# Tuning a nanobody against 7,8-dihydroneopterin aldolase

A methionine on a loop, just past two consecutive prolines, marked the site this nanobody faced, with tyrosines and isoleucines lining the surface nearby. The target was 7,8-dihydroneopterin aldolase from Flavobacteriales, an enzyme of folate synthesis. All structures and binding effects described here were computed, and none was measured.

Target sequence: MSKIFLEDIKIYAYHGVLPEENIIGTYYIINAEIHTDLWKASESDDLNDTISYADLNEIIHNEMKIRSKLLEHVAGRIISKINDNFPEISYIKLKISKTSPPMEGEMKGASIELEKSFKPNN

Starting nanobody: QVQLVESGGGLVQAGGSLRLSCTASGYTYPIDIFAWYRQAPGKERELVAAINPEGHSYYADSVKGRFTISRDNTKNTVSLQMDSLKPEDTAVYYCNAIIFDDIHPDYSSFWGQGTQVTVSS

Here is the predicted structure of the unmutated complex.
Amino acid sequence: MSKIFLEDIKIYAYHGVLPEENIIGTYYIINAEIHTDLWKASESDDLNDTISYADLNEIIHNEMKIRSKLLEHVAGRIISKINDNFPEISYIKLKISKTSPPMEGEMKGASIELEKSFKPNN
Amino acid sequence: QVQLVESGGGLVQAGGSLRLSCTASGYTYPIDIFAWYRQAPGKERELVAAINPEGHSYYADSVKGRFTISRDNTKNTVSLQMDSLKPEDTAVYYCNAIIFDDIHPDYSSFWGQGTQVTVSS
């Protein structure tokens, strides 16, 4: 199965339940693994035969601007939005890593990873 | 090495005002997050106020409406204007600076040595 990887997308965002999280914010790192057929594009050299990583990045950035209480919720929104825009995708794995400055406690950060399989159009 | 130099502490009567200042040196880019913490005798250190790169400010409930945090990114300076001071505000105040890593979900944290604020009855 052909794969697209989006690596180390850095975004400042305001997710969380604590007031300091929603007001001050922090940096998040997003990594995505997307399964789709890339062989048509490998032969045609046609941008229409692949999925633009710039379009995927834009979806991720836009969804991260919308505050969620839970990292799982924002990850779920990103996965759903990508699938809605690119129904040819058969699998998405998304990892969101949050940096936790001292005001949020003594933990350096937390990460979650969601994965979902889809049935492609047939 | 980032170093924080604090100033502005001292002794003041209840109802008075003080302005704390903290300058970060040894770093040419703007600090990502500045914060003020305080620690009173026999108590744990607590967050007082914080300010992010966009100028968004957070305040502890105990100081809302009385304290104002501000920053000057060209000088890498953070200030805490403390008005209507109460004896309960007596503490050592610490400046904190956070610098986020460019690539990893990590950060560096730097602390000043602290400055004493004493509010007399």
């Amino acid at each position: 199965m052909s794969k697209i990887f989006l690596e180390d997308i850095k975004i400042y965002a305001y997710h969380g339940v604590l007031p300091e999280e929603n007001i001050i914010g922090t940096y998040y790192i997003i990594n995505a693994e997307i399964h789709t057929d890339l062989w048509k594009a490998s032969e045609s050299d046609d941008l229409n035969d692949t999925i633009s990583y710039a379009d995927l990045n834009e979806i991720i950035h836009n969804e991260m601007k919308i505050r969620s209480k839970l990292l799982e919720h924002v990850a779920g929104r990103i996965i759903s939005k990508i699938n809605d825009n690119f129904p040819e995708i058969s699998y998405i794995k998304l990892k969101i890593s949050k940096t936790s400055p001292p005001m949020e406690g003594e933990m350096k950060g937390a990460s979650i990873e969601l994965e979902k399989s889809f049935k492609p159009n047939n | 090495q980032v170093q924080l130099v604090e100033s502005g502490g001292g002794l003041v009567q209840a109802g008075g005002s003080l302005r704390l200042s903290c300058t970060a040196s040894g770093y040419t880019y703007p600090i990502d997050i500045f914060a003020w913490y305080r620690q009173a005798p026999g108590k744990e250190r607590e967050l007082v106020a914080a300010i992010n790169p966009e100028g968004h400010s957070y305040y502890a409930d105990s100081v809302k409406g009385r304290f104002t945090i501000s920053r000057d990114n060209t000088k890498n300076t953070v200030s805490l204007q403390m008005d209507s001071l109460k004896p309960e505000d007596t503490a050592v105040y610490y400046c904190n600076a956070i610098i986020f890593d460019d690539i990893h979900p990590d950060y560096s944290s730097f602390w000043g040595q602290g400055t004493q604020v004493t509010v007399s009855s």

Residues were numbered sequentially along each chain, not by an antibody scheme. Each round made replacements in the parent sequence, the best design up to that point. CDR1, CDR2 and CDR3 denote the nanobody's three binding loops.

## Round 1

Three replacements came together: D to W at position 32 in CDR1, Y to F at position 58 in CDR2, and F to Y at position 100 in CDR3. The variant ranked far worse.

In the parent sequence, D32 had grazed target Y27, Y58 had covered the target helix at P19, E20, I23 and I24, and F100 had rested against target T26, Y27, T99 and P101. The variant could not be placed reliably, and no single replacement could be blamed.

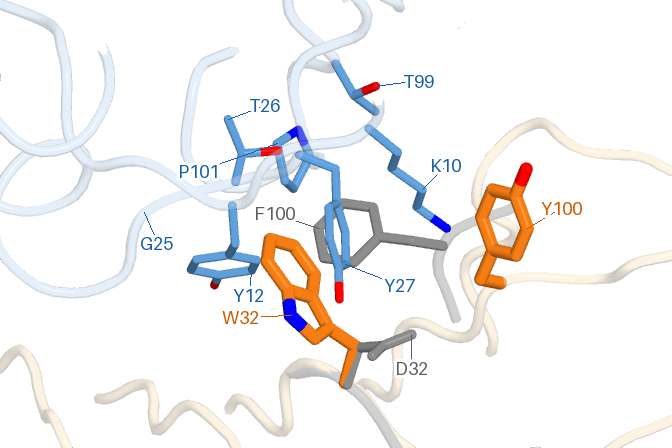
F to Y at position 100 and D to W at position 32, overlaid on the parent pose near target Y12, Y27 and T99, with old side chains gray, new ones orange and target residues blue. Throughout, dashed lines are the polar contacts of just the one model drawn; the text counts only contacts that most of the models share.

## Round 2

Replacing F with N at position 100 brought a large predicted loss. No dependable pose emerged, but the small, polar asparagine probably could not fill the space the phenyl ring had occupied beside target Y27 and P101.

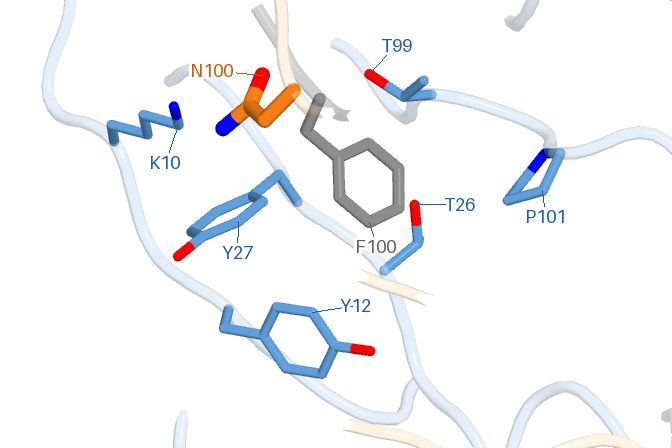
F to N at position 100, overlaid on the parent pose beside target T26, Y27, T99 and P101.

## Round 3

With I to H at position 103 in CDR3, computed binding stayed about level. Both side chains only brushed target D8 and I29, suggesting a peripheral position. A hydrogen bond from the backbone of binder D102 to target K10 disappeared at no evident cost. The replacement was not kept.

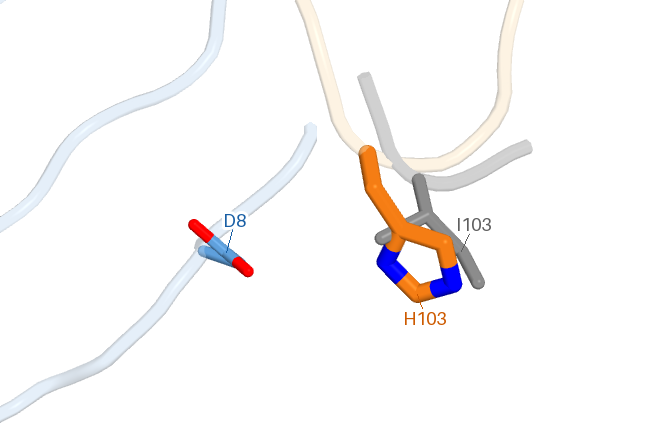
I to H at position 103, near target D8.

## Round 4

The replacement was Y to H at position 107 in CDR3, and predicted affinity decreased sharply.

The tyrosine had lain against target T99, P101, P102 and K108, whereas histidine reached only K108. Binder D106 gained packing against that lysine, but binder A50, H56 and F100 each lost a contact. Aromatic faces pack well on proline rings, and the smaller, more polar histidine apparently could not cover this pair.

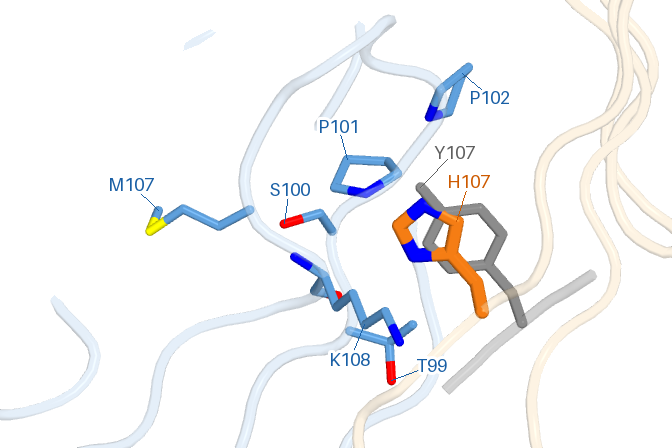
Y to H at position 107, with target T99, P101, P102 and K108.

## Round 5

Changing I to L at position 98 in CDR3 gave a predicted gain, and this variant became the parent sequence.

Isoleucine had touched target P102, while leucine met both P101 and P102. The two are the same size, but leucine branches farther from the backbone, which may have suited the prolines better. The surroundings shifted too. Binder D32 gained a hydrogen bond and packing with target Y27, and binder I33 reached target P101. Meanwhile, binder F100 left target T26 and P101, and binder A50 left target M103. The benefit may have come from this broader resettling.

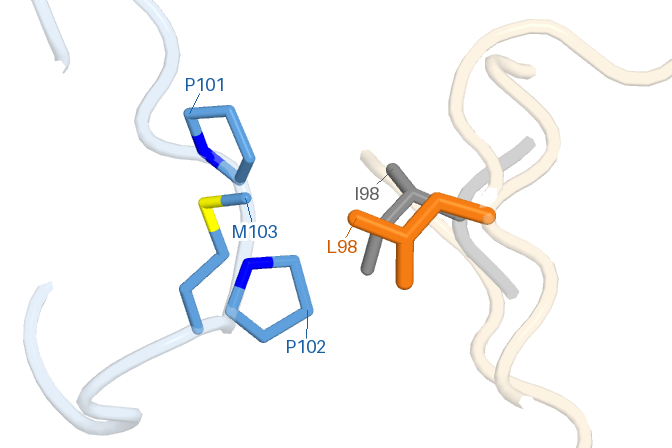
I to L at position 98, beside target P101, P102 and M103.

## Round 6

This round combined N to S at position 52 in CDR2, L to E at position 98, and Y to A at position 107. Computed binding went down steeply.

Binder N52 had hydrogen-bonded to target Y14 and the backbone of I23 and I24, while binder L98 and Y107 had shared the proline pair. The variant had no trustworthy pose. Shortening a hydrogen-bonding side chain, putting charge against prolines and deleting a ring were all plausible causes, but they could not be separated.

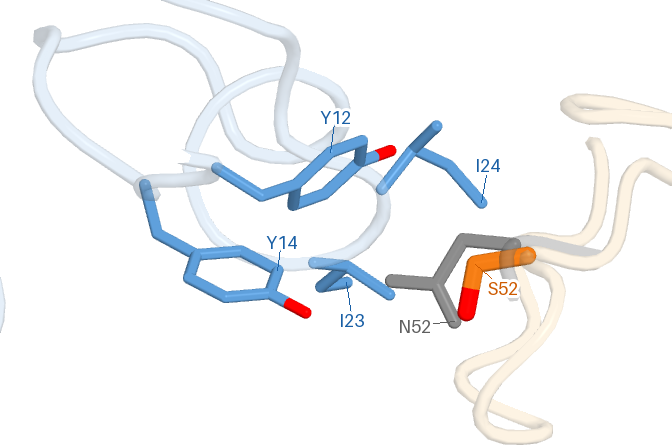
N to S at position 52, overlaid on the parent pose near target Y12, Y14, I23 and I24.

## Round 7

After S to A at position 57 in CDR2, the ranking hardly moved, and the parent sequence stood. Either residue made only glancing contact with target I23 and I24, so the serine hydroxyl seemed to contribute little.

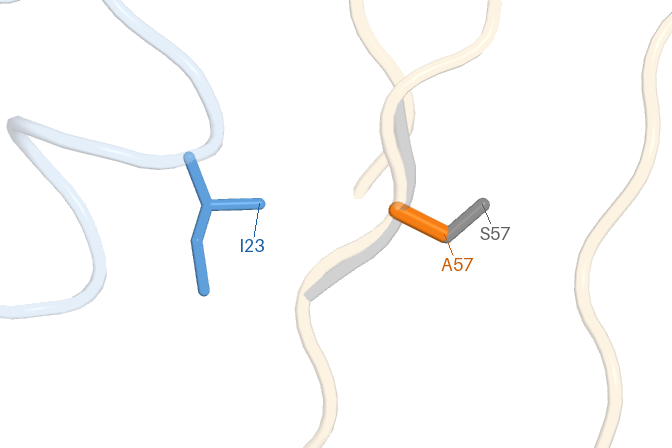
S to A at position 57, near target I23.

## Round 8

A to M at position 50 in CDR2 left predicted affinity essentially unchanged and was not carried forward. Methionine kept the contact with target I24 and extended to M103. However, binder I33 lost its packing on target I24, and framework residue Y37 lost its hydrogen bond to the target M103 backbone. These effects may have cancelled.

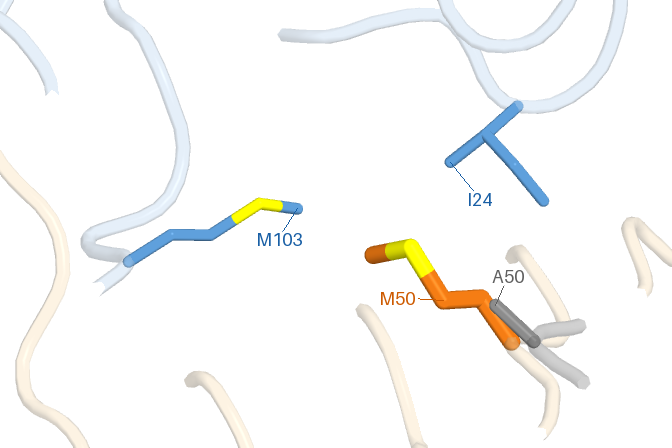
A to M at position 50, with target I24 and M103.

## Round 9

The replacements were D to Y at position 32 and I to V at position 33, both in CDR1, plus Y to W at position 107. Together they produced a large predicted loss.

Beforehand, binder D32 had hydrogen-bonded to target Y27, binder I33 had bridged target I24 and P101, and binder Y107 had covered the proline loop. With the new complex too uncertain to read, this round alone could not identify the cause.

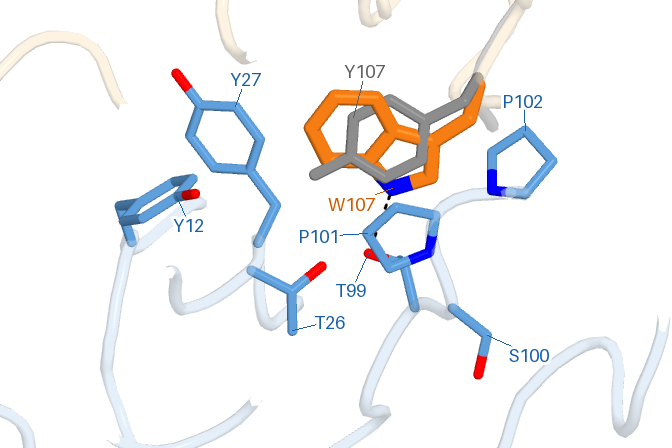
Y to W at position 107, among target T26, Y27, T99, P101 and P102.

## Round 10

On its own, Y to W at position 107 ranked better and entered the parent sequence.

Tryptophan preserved the packing on target Y27, S100, P101 and P102, and traded a hydrogen bond to T26 for one to T99. Its broader ring probably covered the loop more fully, although a few contacts elsewhere lapsed, including that of binder L98 with target P101. The loss in round 9 therefore seemed to depend on one or both CDR1 replacements. A useful change had been hidden inside an unfavorable combination.

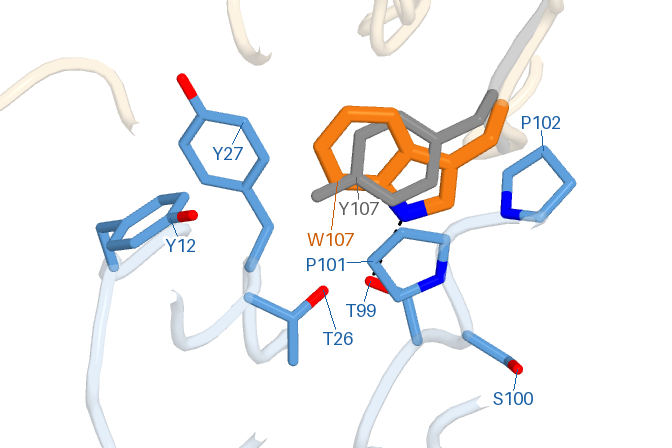
Y to W at position 107, with target T26, Y27 and the stretch from T99 to P102.

## Round 11

Computed binding held steady with S to E at position 57, so serine stayed. Glutamate merely skimmed target I23, and a new hydrogen bond from binder H56 to that residue's backbone brought no clear benefit. Tolerance of both alanine and glutamate suggested that this side chain lay largely outside the interface.

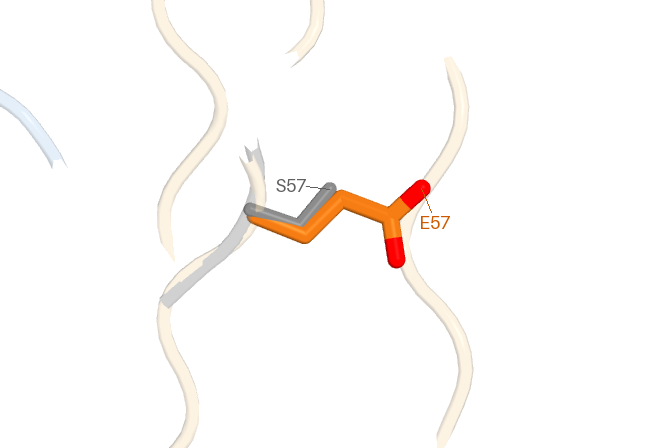
S to E at position 57, with no target residue close enough to be drawn.

## Round 12

CDR2 received three replacements: A to V at position 50, P to F at position 53, and Y to L at position 58. Predicted affinity increased, and all three were carried forward.

Each kept its partners: binder V50 met target I24, binder F53 met target Y12, and binder L58 met target P19, E20, I23 and I24. Binder H56 gained packing on target I23 and a hydrogen bond to its backbone, while binder N52 lost packing on target Y12 and I24. A closer hydrophobic fit was a reasonable explanation, though no replacement was tested alone.

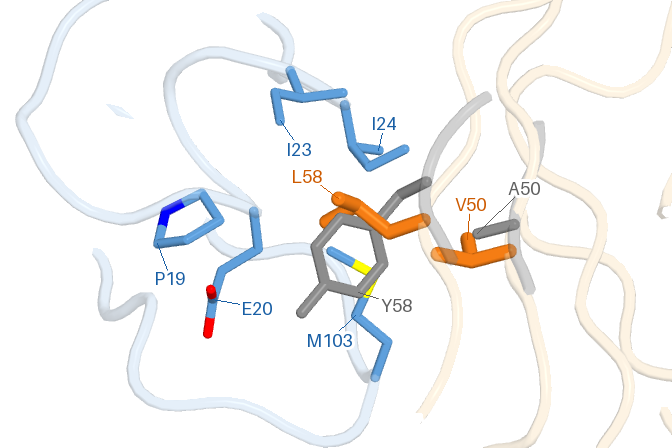
Y to L at position 58 and A to V at position 50, with target P19, E20, I23, I24 and M103.

## Round 13

With D to R at position 32, computed binding went down, and aspartate was retained.

Arginine lay against target Y12 and Y27 but lacked aspartate's hydrogen bond to Y27. Binder F53 also lost contact with target Y12, and binder H56 lost its hydrogen bond to target Y14. A short carboxylate can accept a bond from a tyrosine hydroxyl, whereas the long, positive arginine may have crowded CDR2 instead.

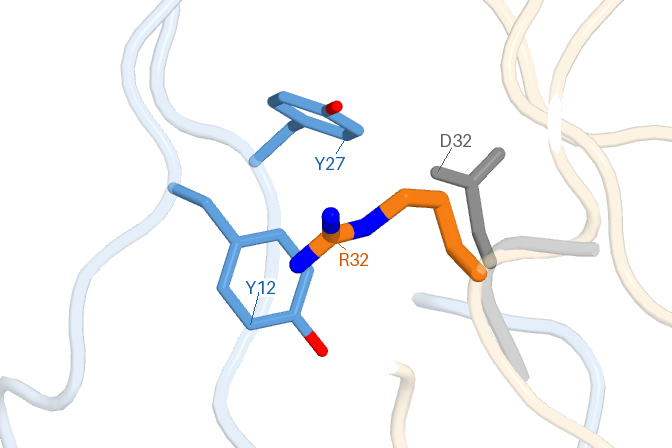
D to R at position 32, beside target Y12 and Y27.

## Round 14

A variant carrying N to S at position 52, E to N at position 54 in CDR2, and L to H at position 98 ranked far below the parent sequence.

Serine lost asparagine's hydrogen bonds to target Y14 and the I24 backbone. Binder N54 still bonded to target Y14, and binder H98 still touched target P102, but binder Y37, H56 and L58 each lost an interaction. The contacts cast most suspicion on position 52. As in round 6, however, position 98 had also become more polar, so the cause remained open.

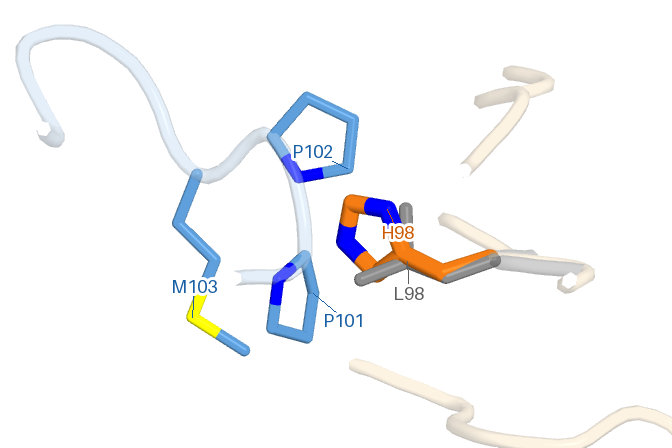
L to H at position 98, near target P101, P102 and M103.

## Round 15

D to N at position 32, I to W at position 33, and E to L at position 54 were made together. Predicted affinity decreased greatly.

No reliable pose was obtained. Tryptophan may have been too bulky for isoleucine's place between target I24 and P101. Leucine could not reproduce glutamate's hydrogen bond to target Y14, and asparagine may have altered the bond to target Y27.

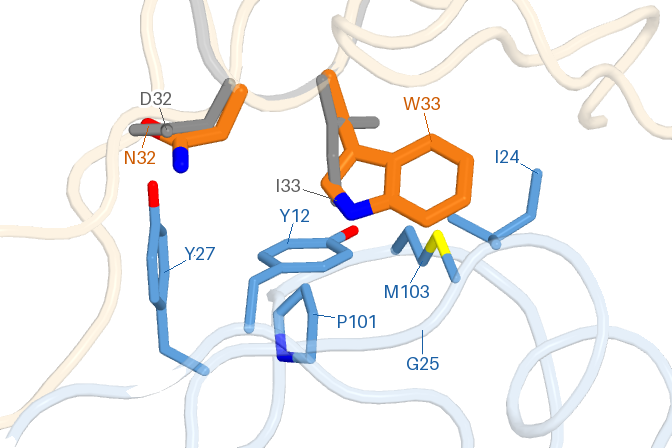
I to W at position 33 and D to N at position 32, overlaid on the parent pose near target I24, Y27, P101 and M103.

## Round 16

The charge reversal E to R at position 54 ranked about the same and was not adopted. Arginine only grazed target Y12 and Y14, giving up the hydrogen bond to Y14, and binder H56 lost its bond to the target I23 backbone. Glutamate's bond thus appeared dispensable, making its loss an unlikely explanation for round 15.

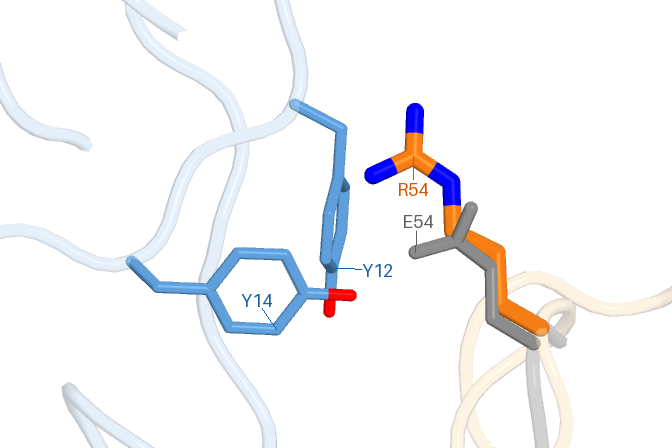
E to R at position 54, near target Y12 and Y14.

## The final design and what the target favored

The best design was the variant from round 12: QVQLVESGGGLVQAGGSLRLSCTASGYTYPIDIFAWYRQAPGKERELVAVINFEGHSLYADSVKGRFTISRDNTKNTVSLQMDSLKPEDTAVYYCNALIFDDIHPDWSSFWGQGTQVTVSS

It carried A to V at position 50, P to F at position 53, Y to L at position 58, I to L at position 98, and Y to W at position 107. It ranked far better than the start, and its interface was predicted with confidence.

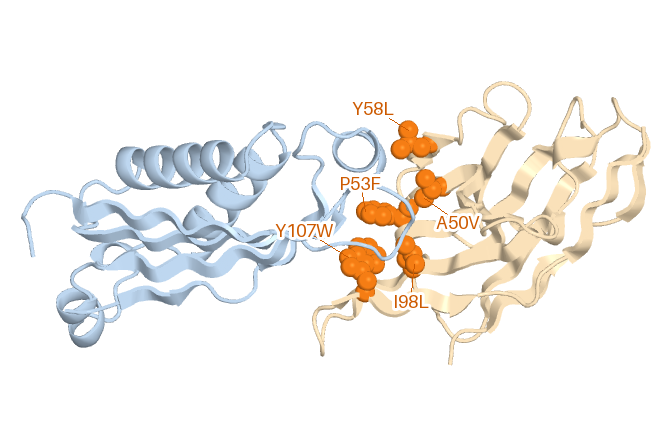
The whole final complex, with the target pale blue, the binder pale orange and side chains that differ from the start as orange spheres.

At the target's P101 and P102, the predictions favored a large aromatic at binder position 107, with tryptophan ahead of tyrosine and histidine far behind, alongside leucine at 98. Phenylalanine was preferred to asparagine at binder position 100, where it finally packed against target K10, Y27, I29 and T99. Binder D102 added a salt bridge to target K10, and framework residues Y37 and L47 met target E104, though these three were never varied.

Along the target helix and Y12, the predictions favored hydrophobic V50, F53 and L58 as a set. They also favored aspartate over arginine at binder position 32, facing target Y27. Keeping binder I33 and the hydrogen-bonding N52 looked prudent, although both were changed only in combinations.

Binder positions 54, 57 and 103 tolerated the single replacements tried but offered no predicted gain. The changes to avoid, by these predictions, were smaller or polar substitutes for the rings at 100 and 107, bulky residues at 32 and, less certainly, polar residues at 98.